# Editing a nanobody against a Toprim domain-containing protein

The target, a Toprim domain-containing protein from Candidatus Woesearchaeota: MRKIQNIKMFYTQQELLELLNKIKEEDILIIVEGKKDKAALENFEIKNIKILNGKDIWNRCEEIAQNNEEVIILTDFDKKGKELYSKIAKNCEKLGIKVNKIYREQLQKHTKLSHIEGLKTYMENLE

The starting nanobody (numbered sequentially, not by an antibody scheme): DVQLQASGGGSVQAGGSLRLSCVASQNIRKFVFMGWYRQVPGSQRERVALIYGKVAIYAGSVEGRFTISRDNAKNSIYLQMNNLKPEDSAVYYCRAYSKRDYWGQGTQVTVSS

The predicted pose of the binder on its target:
């Protein structure tokens, strides 16, 4: 028997749109893995996006640090995406960039989304 | 406060077309999303179409027949309704959402056999 637990609640369509709108309004640089991930976010008017795959992470984070004090990292939620997240976050932190975890954690907790590129289709099938 | 003015309703024969318009008194970029809902007497309002950015979402009963669109310069959304059926008869309301709901006054659509 569970004593005190917050039951995980998946977002409705409206709640997910509200989260995406908050991401858009923050206008914090968002790091994604590829072009399809960027395009998926752009469908929702999120435009401050940089693609960063597993190559040359340090130098790319150095470039980011020149103009950004904070980033959001939205790599996929599978094993490979979590590994890439950890590499990017470690390099950003060494360079003094704040890694904002709020939105990634909310997407992980409140959606069944596995890949960022699938966001539009996922949204279209929600109620 | 925000005002939404819906227009374009009317009477049409089955198979016909109508185009609804909704003009907002403020910049529609401020809204998280906008949409069209409809209601027949004695029933709850039902979502017909919703638009956020490039994403348009439709009720299954209207998919392929209705198209929602947005014109930021005119502070307007539209609902193009093609191949209308008698069951599409309702009062159509536009909705805008940003922290709270804003509703238009509605426009009657009547589709006769």
């Amino acid at each position: 028997m569970r004593k005190i637990q917050n039951i995980k609640m998946f977002y409705t369509q409206q709640e997910l749109l509200e989260l995406l709108n908050k991401i858009k309004e923050e206008d914090i640089l968002i790091i994604v893995e590829g072009k399809k991930d960027k395009a998926a976010l752009e469908n929702f008017e999120i435009k401050n996006i940089k693609i960063l795959n597993g190559k040359d992470i340090w130098n790319r984070c150095e470039e980011i640090a020149q103009n950004n004090e904070e980033v959001i990292i939205l790599t996929d939620f599978d094993k490979k995406g979590k590994e890439l997240y950890s590499k990017i976050a470690k390099n950003c932190e060494k360079l003094g960039i704040k890694v904002n975890k709020i939105y990634r954690e909310q997407l992980q907790k409140h959606t069944k989304l596995s890949h960022i590129e699938g966001l539009k289709t996922y949204m279209e099938n929600l109620e | 406060d925000v005002q939404l003015q819906a227009s374009g309703g009317g009477s049409v024969q089955a198979g016909g077309s109508l185009r609804l318009s909704c003009v907002a008194s403020q910049n529609i970029r401020k809204f998280v999303f906008m949409g069209w809902y409809r209601q027949v007497p004695g029933s709850q309002r039902e979502r017909v179409a919703l638009i956020y950015g490039k994403v348009a979402i439709y009720a299954g009963s209207v998919e392929g027949r209705f198209t929602i669109s947005r014109d930021n310069a005119k502070n307007s959304i539209y609902l193009q309704m093609n191949n209308l059926k008698p069951e599409d008869s309702a009062v159509y309301y536009c909705r805008a959402y940003s922290k709270r709901d804003y509703w238009g006054q509605g426009t009657q659509v009547t589709v006769s056999s």

All structures and outcomes here are computed predictions, and none has been confirmed by experiment.

## Round 1: V32D + R95V

V32D + R95V is predicted to diminish binding sharply, and no reliable complex emerges. In the starting binder, Val32 of CDR1 rests on target Leu17 and Asn21, while Arg95 of CDR3 hydrogen-bonds to target Gln14. The pair puts a charge beside a leucine and removes a hydrogen-bond donor, either of which could be costly.

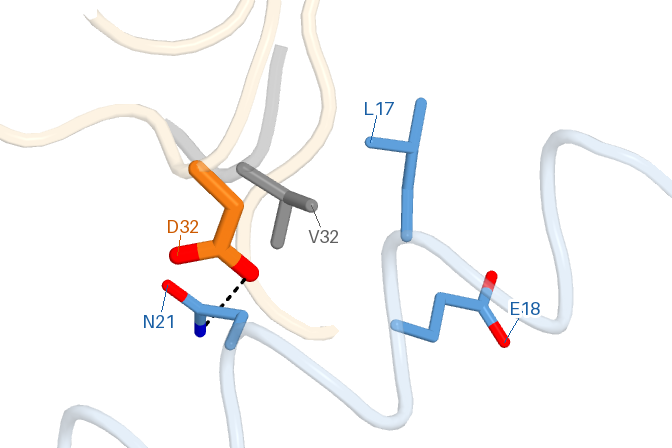
V32D near target Leu17, Glu18 and Asn21, with the old side chain gray, the new one orange and target residues blue. The close-ups each come from a single predicted structure, whose polar contacts are dashed; the text counts only contacts that most of the models share.

## Round 2: V32I + I57L

V32I + I57L is superior by the score and becomes the best design so far. Binder Ile32 keeps target Asn21 but leaves Leu17. In CDR2, Leu57 retains target Gln13 and Glu124 and adds Met123, a good hydrophobic partner. Nearby, binder Tyr52 trades its hydrogen bond to the target's Phe44 backbone for one to Asn21, and binder Lys54 lets go of target Asn43. Neither edit can be credited alone.

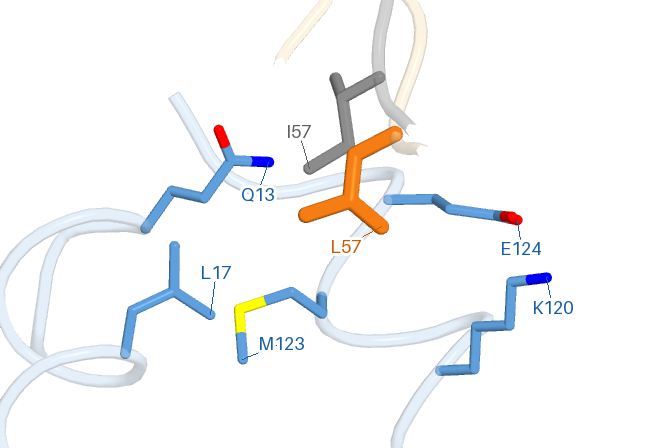
I57L with target Gln13, Leu17, Lys120, Met123 and Glu124.

## Round 3: V55L + R95Y

V55L + R95Y is predicted to be tolerated, with no real gain, and is not kept. In CDR2, Leu55 stays on target Phe44 but exchanges Asn43 for Lys120. Binder Tyr95 hydrogen-bonds to target Gln14 as the arginine did, suggesting that this bond matters more than the positive charge.

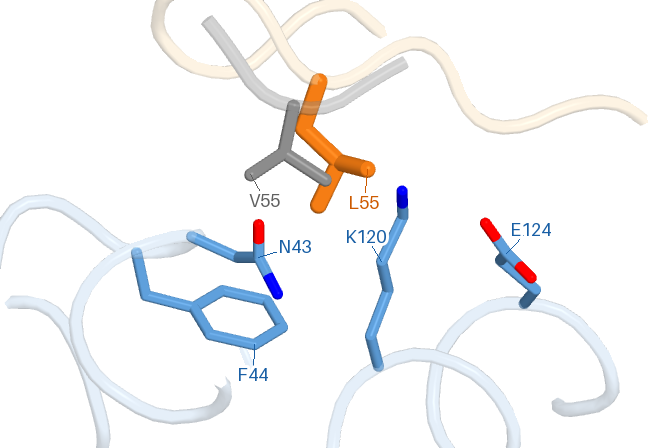
V55L with target Asn43, Phe44, Lys120 and Glu124.

## Round 4: L50V

L50V is expected to help and is carried forward. Leu50 of CDR2 packs against target Leu17, whereas valine only grazes Leu17 and Gln13. The binder's framework Arg47 moves its hydrogen bond from target Gln13 to the Glu124 backbone. Less contact is no obvious explanation for a gain, but a shorter side chain may let its neighbours settle.

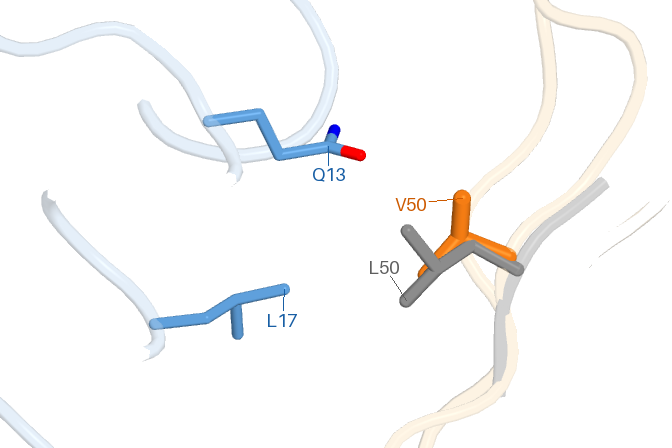
L50V with target Gln13 and Leu17.

## Round 5: V50L + K54I

With V50L + K54I, the nanobody is less likely to bind, by the model, so both edits are dropped. The restored Leu50 leans on target Gln13. Binder Ile54 skims target Asn43 and Glu45, giving up a positive charge near that glutamate for little packing. The loss agrees with round 4, though either edit may contribute.

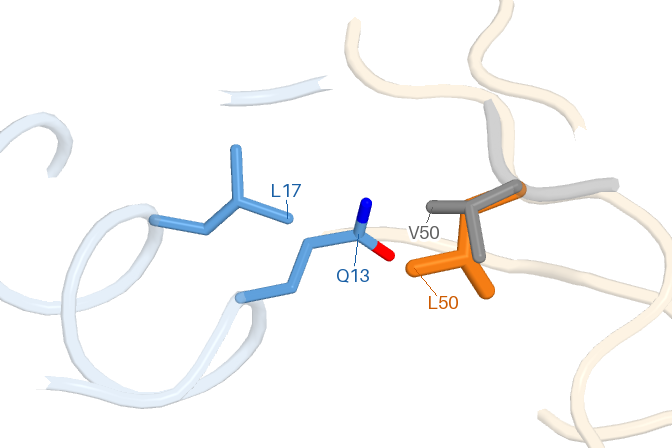
V50L with target Gln13 and Leu17.

## Round 6: Y52I

Y52I is predicted to be very damaging. Binder Tyr52 spans target Leu17, Asn21 and Phe44 and hydrogen-bonds to Asn21, while isoleucine holds only Leu17. The lost contacts need not be the whole cause, since a side chain that branches close to the backbone may also fit this part of CDR2 poorly.

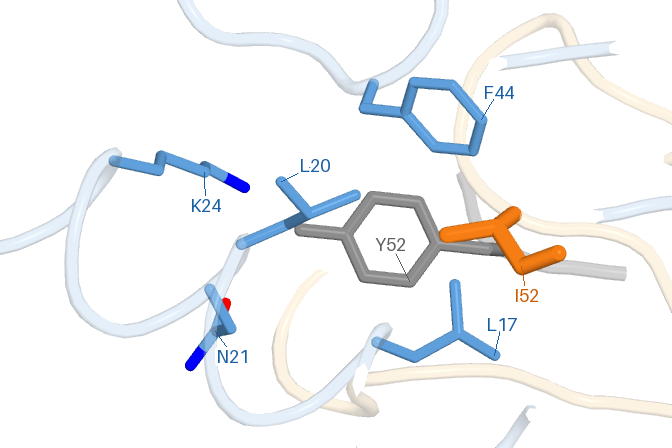
Y52I with target Leu17, Leu20, Asn21, Lys24 and Phe44.

## Round 7: Y97L

Y97L is far inferior by the score. Tyr97 of CDR3 both packs against and hydrogen-bonds to target Gln14 and Glu18. Leucine still lies against them but cannot form those bonds, so hydrophobic bulk alone seems inadequate on this polar stretch of helix.

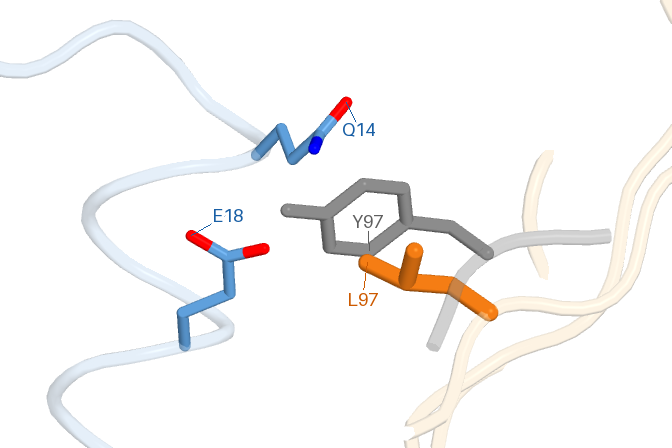
Y97L with target Gln14 and Glu18.

## Round 8: R95V

R95V on its own is expected to hurt. Valine is short and nonpolar, so the hydrogen bond to target Gln14 goes and no steady contact replaces it. Binder Tyr52 also slips off target Asn21. The setback is milder than in round 1, hinting that Asp32 added to that loss, although the parent designs differ.

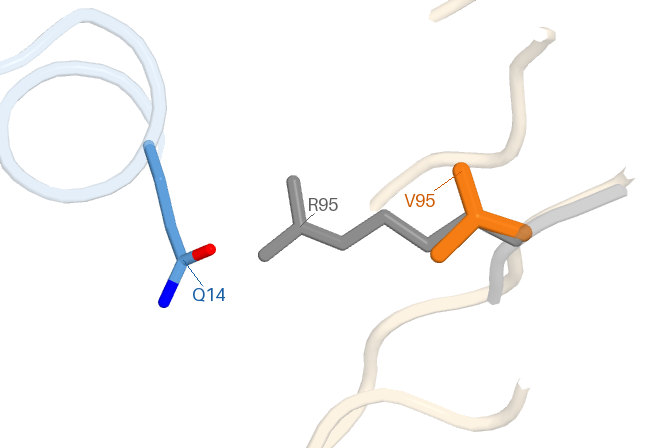
R95V with target Gln14.

## Round 9: Y97D

Y97D is predicted to diminish binding greatly, leaving no trustworthy pose. Aspartate is polar, but it lacks the ring and reach with which binder Tyr97 engages target Gln14 and Glu18. Its negative charge would probably also repel Glu18.

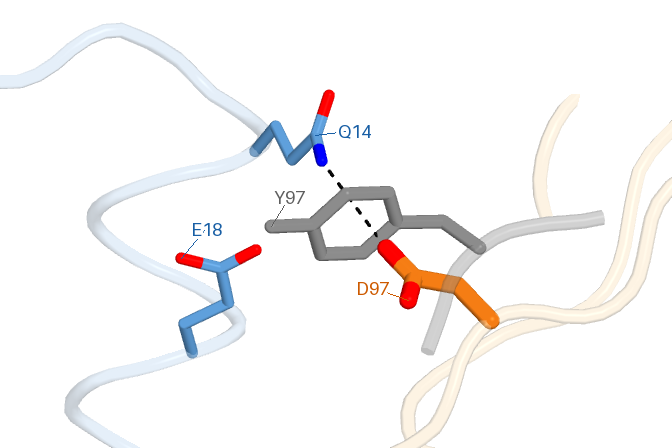
Y97D with target Gln14 and Glu18.

## Round 10: V55A + Y58S

V55A + Y58S is predicted to be advantageous, and both edits join the best design so far. Binder Ala55 keeps the valine's packing on target Asn43 and Phe44 and adds a main-chain hydrogen bond with Asn43. Where binder Tyr58 only brushed target Glu124, Ser58 bonds to it through its backbone. Binder Leu57 also reaches target Phe44. Together, the smaller side chains seem to let the CDR2 backbone approach more closely.

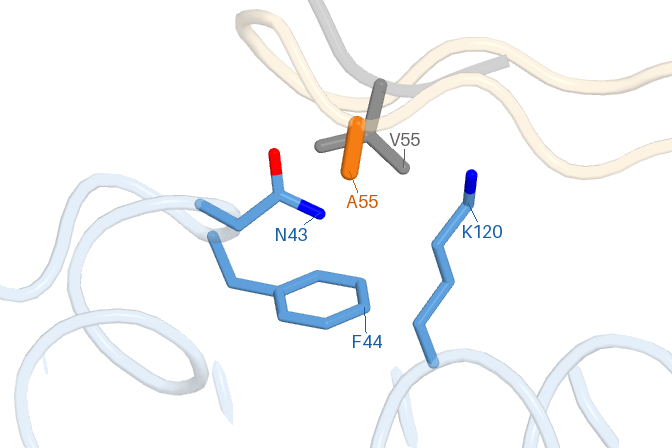
V55A with target Asn43, Phe44 and Lys120.

## Round 11: Y52L + L57T

Y52L + L57T is expected to hurt badly, and the model cannot place the binder with confidence. Leucine cannot reproduce the hydrogen bond from binder Tyr52 to target Asn21. Threonine is shorter and more polar than binder Leu57, which covers target Leu17, Phe44, Met123 and Glu124. Losing that largely hydrophobic packing is a plausible cause, but the edits cannot be separated.

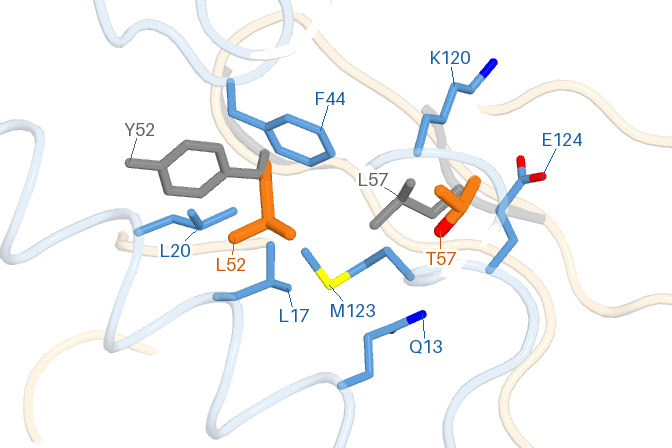
Y52L + L57T laid onto the earlier design's pose, near target Leu17, Phe44, Met123 and Glu124.

## Round 12: I32V + Y52R

I32V + Y52R makes the design much less likely to bind, by the model, again without a dependable pose. Val32 was compatible with the starting complex, so suspicion falls more on binder Arg52, which would push a long, charged side chain toward target Leu17 and Phe44. That remains an inference from a double edit.

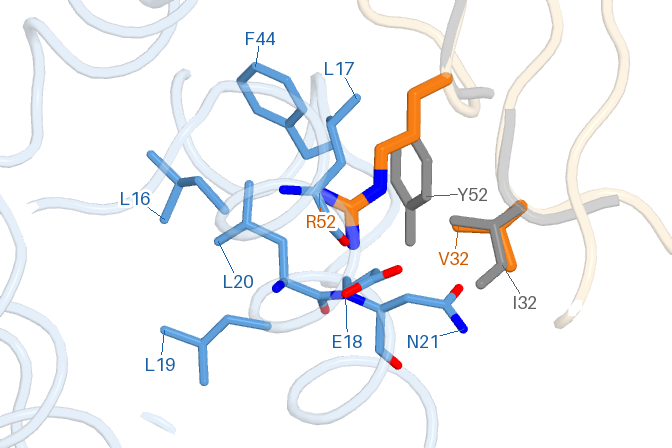
I32V + Y52R laid onto the earlier design's pose, near target Leu17, Asn21 and Phe44.

## Round 13: G53R

G53R is predicted to be severely damaging. Gly53 of CDR2 makes only glancing contact with target Glu45, and arginine might seem a natural partner for that acid. Instead the binder adopts a different pose, with Arg53 against target Glu124. The original arrangement may need glycine's small size or its backbone freedom.

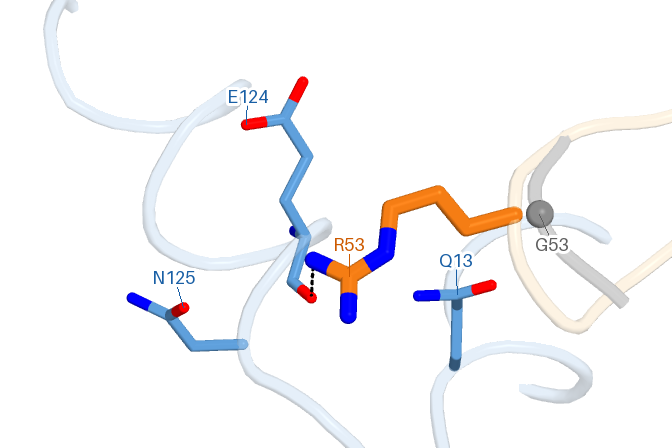
G53R near target Gln13, Glu124 and Asn125, with the old binder laid onto the new pose.

## Round 14: V50P + G53I

V50P + G53I is markedly inferior by the score and yields no convincing complex. Binder Val50 and Gly53 hardly touch the target, so the problem may lie in the shape of CDR2. Proline removes a backbone hydrogen-bond donor, and isoleucine adds bulk and restricts a flexible position.

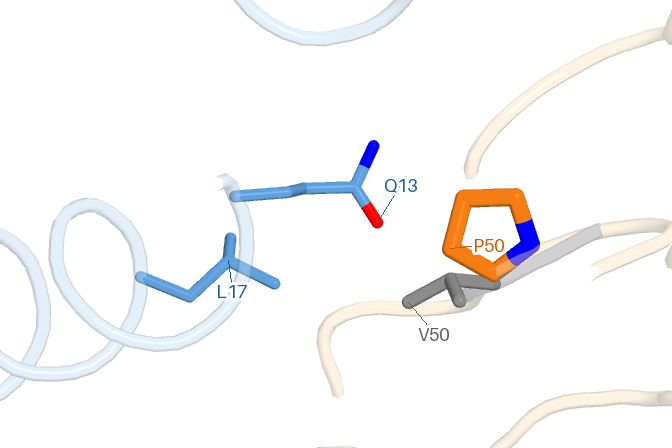
V50P laid onto the earlier design's pose, near target Gln13 and Leu17.

## Round 15: R95G

R95G is predicted to diminish binding. Glycine has nothing with which to reach target Gln14, and binder Tyr97 loses its own hydrogen bond to that residue too. With valine also unfavorable and tyrosine tolerated in a pair, binder position 95 appears to need a long side chain that can hydrogen-bond.

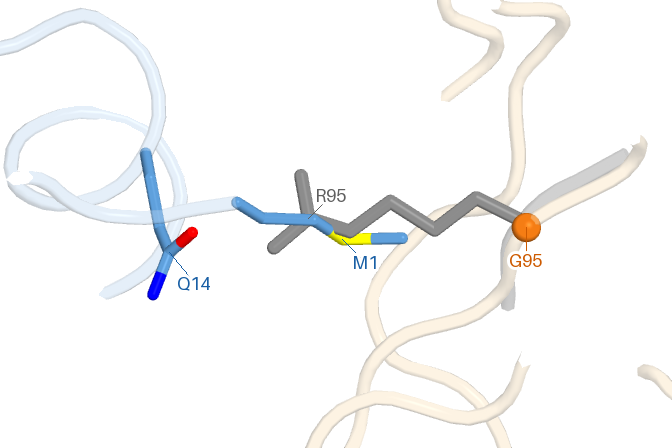
R95G with target Met1 and Gln14.

## Round 16: Y52S

Y52S is predicted to boost binding and is retained. Serine gives up the tyrosine's packing and its bond to target Asn21, only skimming Leu17, Asn43 and Phe44. Binder Leu57 also leaves target Leu17 and Phe44.

The gains lie elsewhere. Binder Ile32 packs on target Leu17, binder Lys54 regains a main-chain hydrogen bond with target Asn43, and framework Arg70 forms a salt bridge with target Glu45. The ring is therefore dispensable in this design. A small side chain probably lets the binder seat differently, which the bulkier isoleucine, leucine and arginine may not allow.

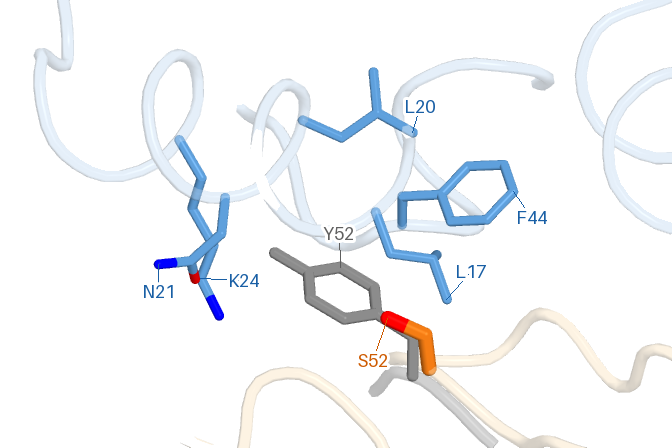
Y52S with target Leu17, Leu20, Asn21, Lys24 and Phe44.

## Round 17: G53Y + K54L

G53Y + K54L is expected to hurt severely, with no credible pose. Binder Gly53 lies next to target Asn43 and Glu45, and binder Lys54 packs on Asn43 and pairs with its backbone. Leucine could in principle keep a backbone bond, so crowding by the tyrosine is the likelier problem, in line with the other replacements of Gly53. K54L is not tested alone.

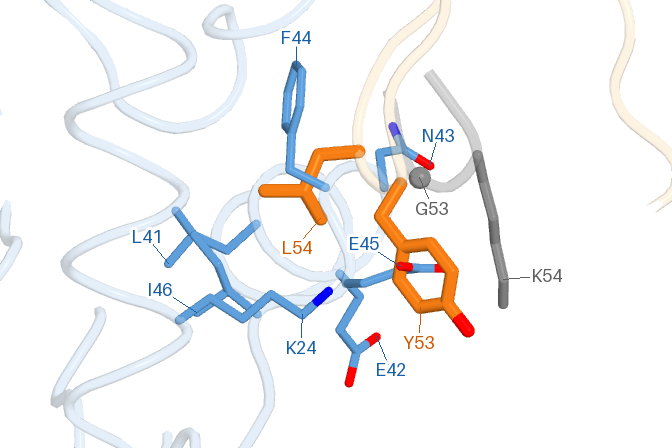
G53Y + K54L laid onto the earlier design's pose, near target Glu42, Asn43, Phe44 and Glu45.

## Round 18: A55I

A55I is predicted to be highly damaging. Isoleucine keeps target Asn43 and Phe44 and adds Lys120, but the main-chain bond with Asn43 disappears, as does the one from binder Ser58 to target Glu124. The extra bulk seems to prop CDR2 away from the target. Leucine was tolerated here in round 3, but that design had neither bond to lose.

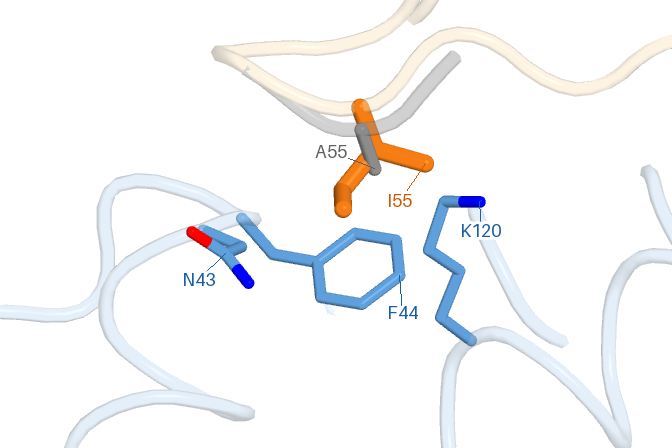
A55I with target Asn43, Phe44 and Lys120.

## Round 19: A55V + Y97N

A55V + Y97N leaves the nanobody far less likely to bind, by the model, and is discarded. Like isoleucine, binder Val55 reaches target Lys120 and loses the main-chain bond with Asn43. Binder Asn97 makes only faint contact with target Gln14 and Glu18, apparently too short to stand in for tyrosine. Both edits may contribute.

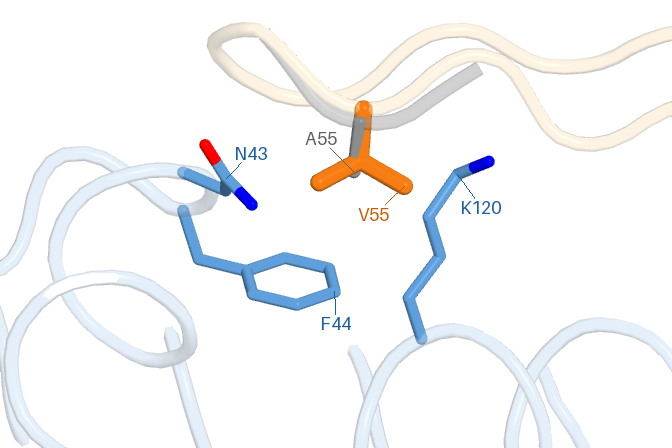
A55V with target Asn43, Phe44 and Lys120.

## The resulting design

The best design overall comes from round 16 and carries V32I + L50V + Y52S + V55A + I57L + Y58S. It is far superior to the start by the score, and its interface is predicted with confidence.

Its sequence: DVQLQASGGGSVQAGGSLRLSCVASQNIRKFIFMGWYRQVPGSQRERVAVISGKAALSAGSVEGRFTISRDNAKNSIYLQMNNLKPEDSAVYYCRAYSKRDYWGQGTQVTVSS

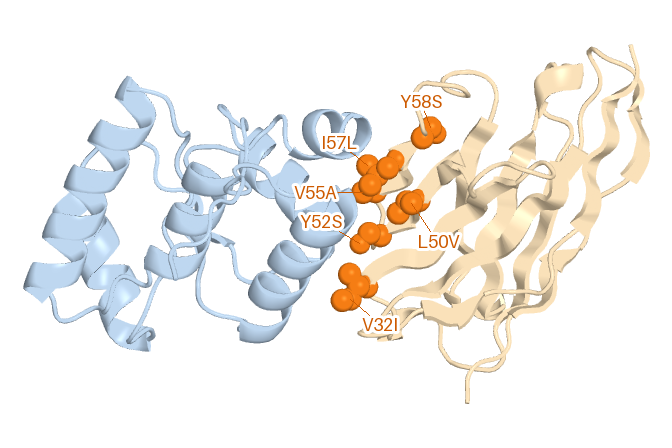
The whole final complex, with the target pale blue, the binder pale orange and side chains that differ from the start as orange spheres.

## What this target wants from a binder

On the target helix bearing Gln14, Leu17, Glu18 and Asn21, the predictions favor hydrophobic cover alongside long polar side chains. Binder Ile32 and Phe33 cover Leu17, Tyr97 packs on and hydrogen-bonds to Gln14 and Glu18, and position 95 supplies another bond to Gln14, through arginine or possibly tyrosine.

Around target Asn43 and Phe44, they favor a compact CDR2, with Val50, Ser52, Gly53 and Ala55. These small residues appear to let binder positions 54 and 55 pair with the Asn43 backbone and framework Arg70 reach target Glu45.

Toward the target's C-terminus, binder Leu57 packs on Lys120, Met123 and Glu124, and the backbone of binder Ser58 bonds to Glu124. Framework Arg47 rests on target Gln13 and bonds to the Leu126 backbone. Binder Glu63 remains close to the like-charged target Glu124, a possible liability that no edit tests.

The predictions disfavor replacing binder Gly53 or Tyr97, putting a short nonpolar residue at 95, using isoleucine at 52, and adding branched bulk at 55 once the backbone bonds have formed. Aspartate at 32, proline at 50, leucine or arginine at 52 and threonine at 57 are suspect, though each appears only in a pair. In CDR2, more side-chain contact often fails to improve predicted binding, and making room for the backbone tends to fare better.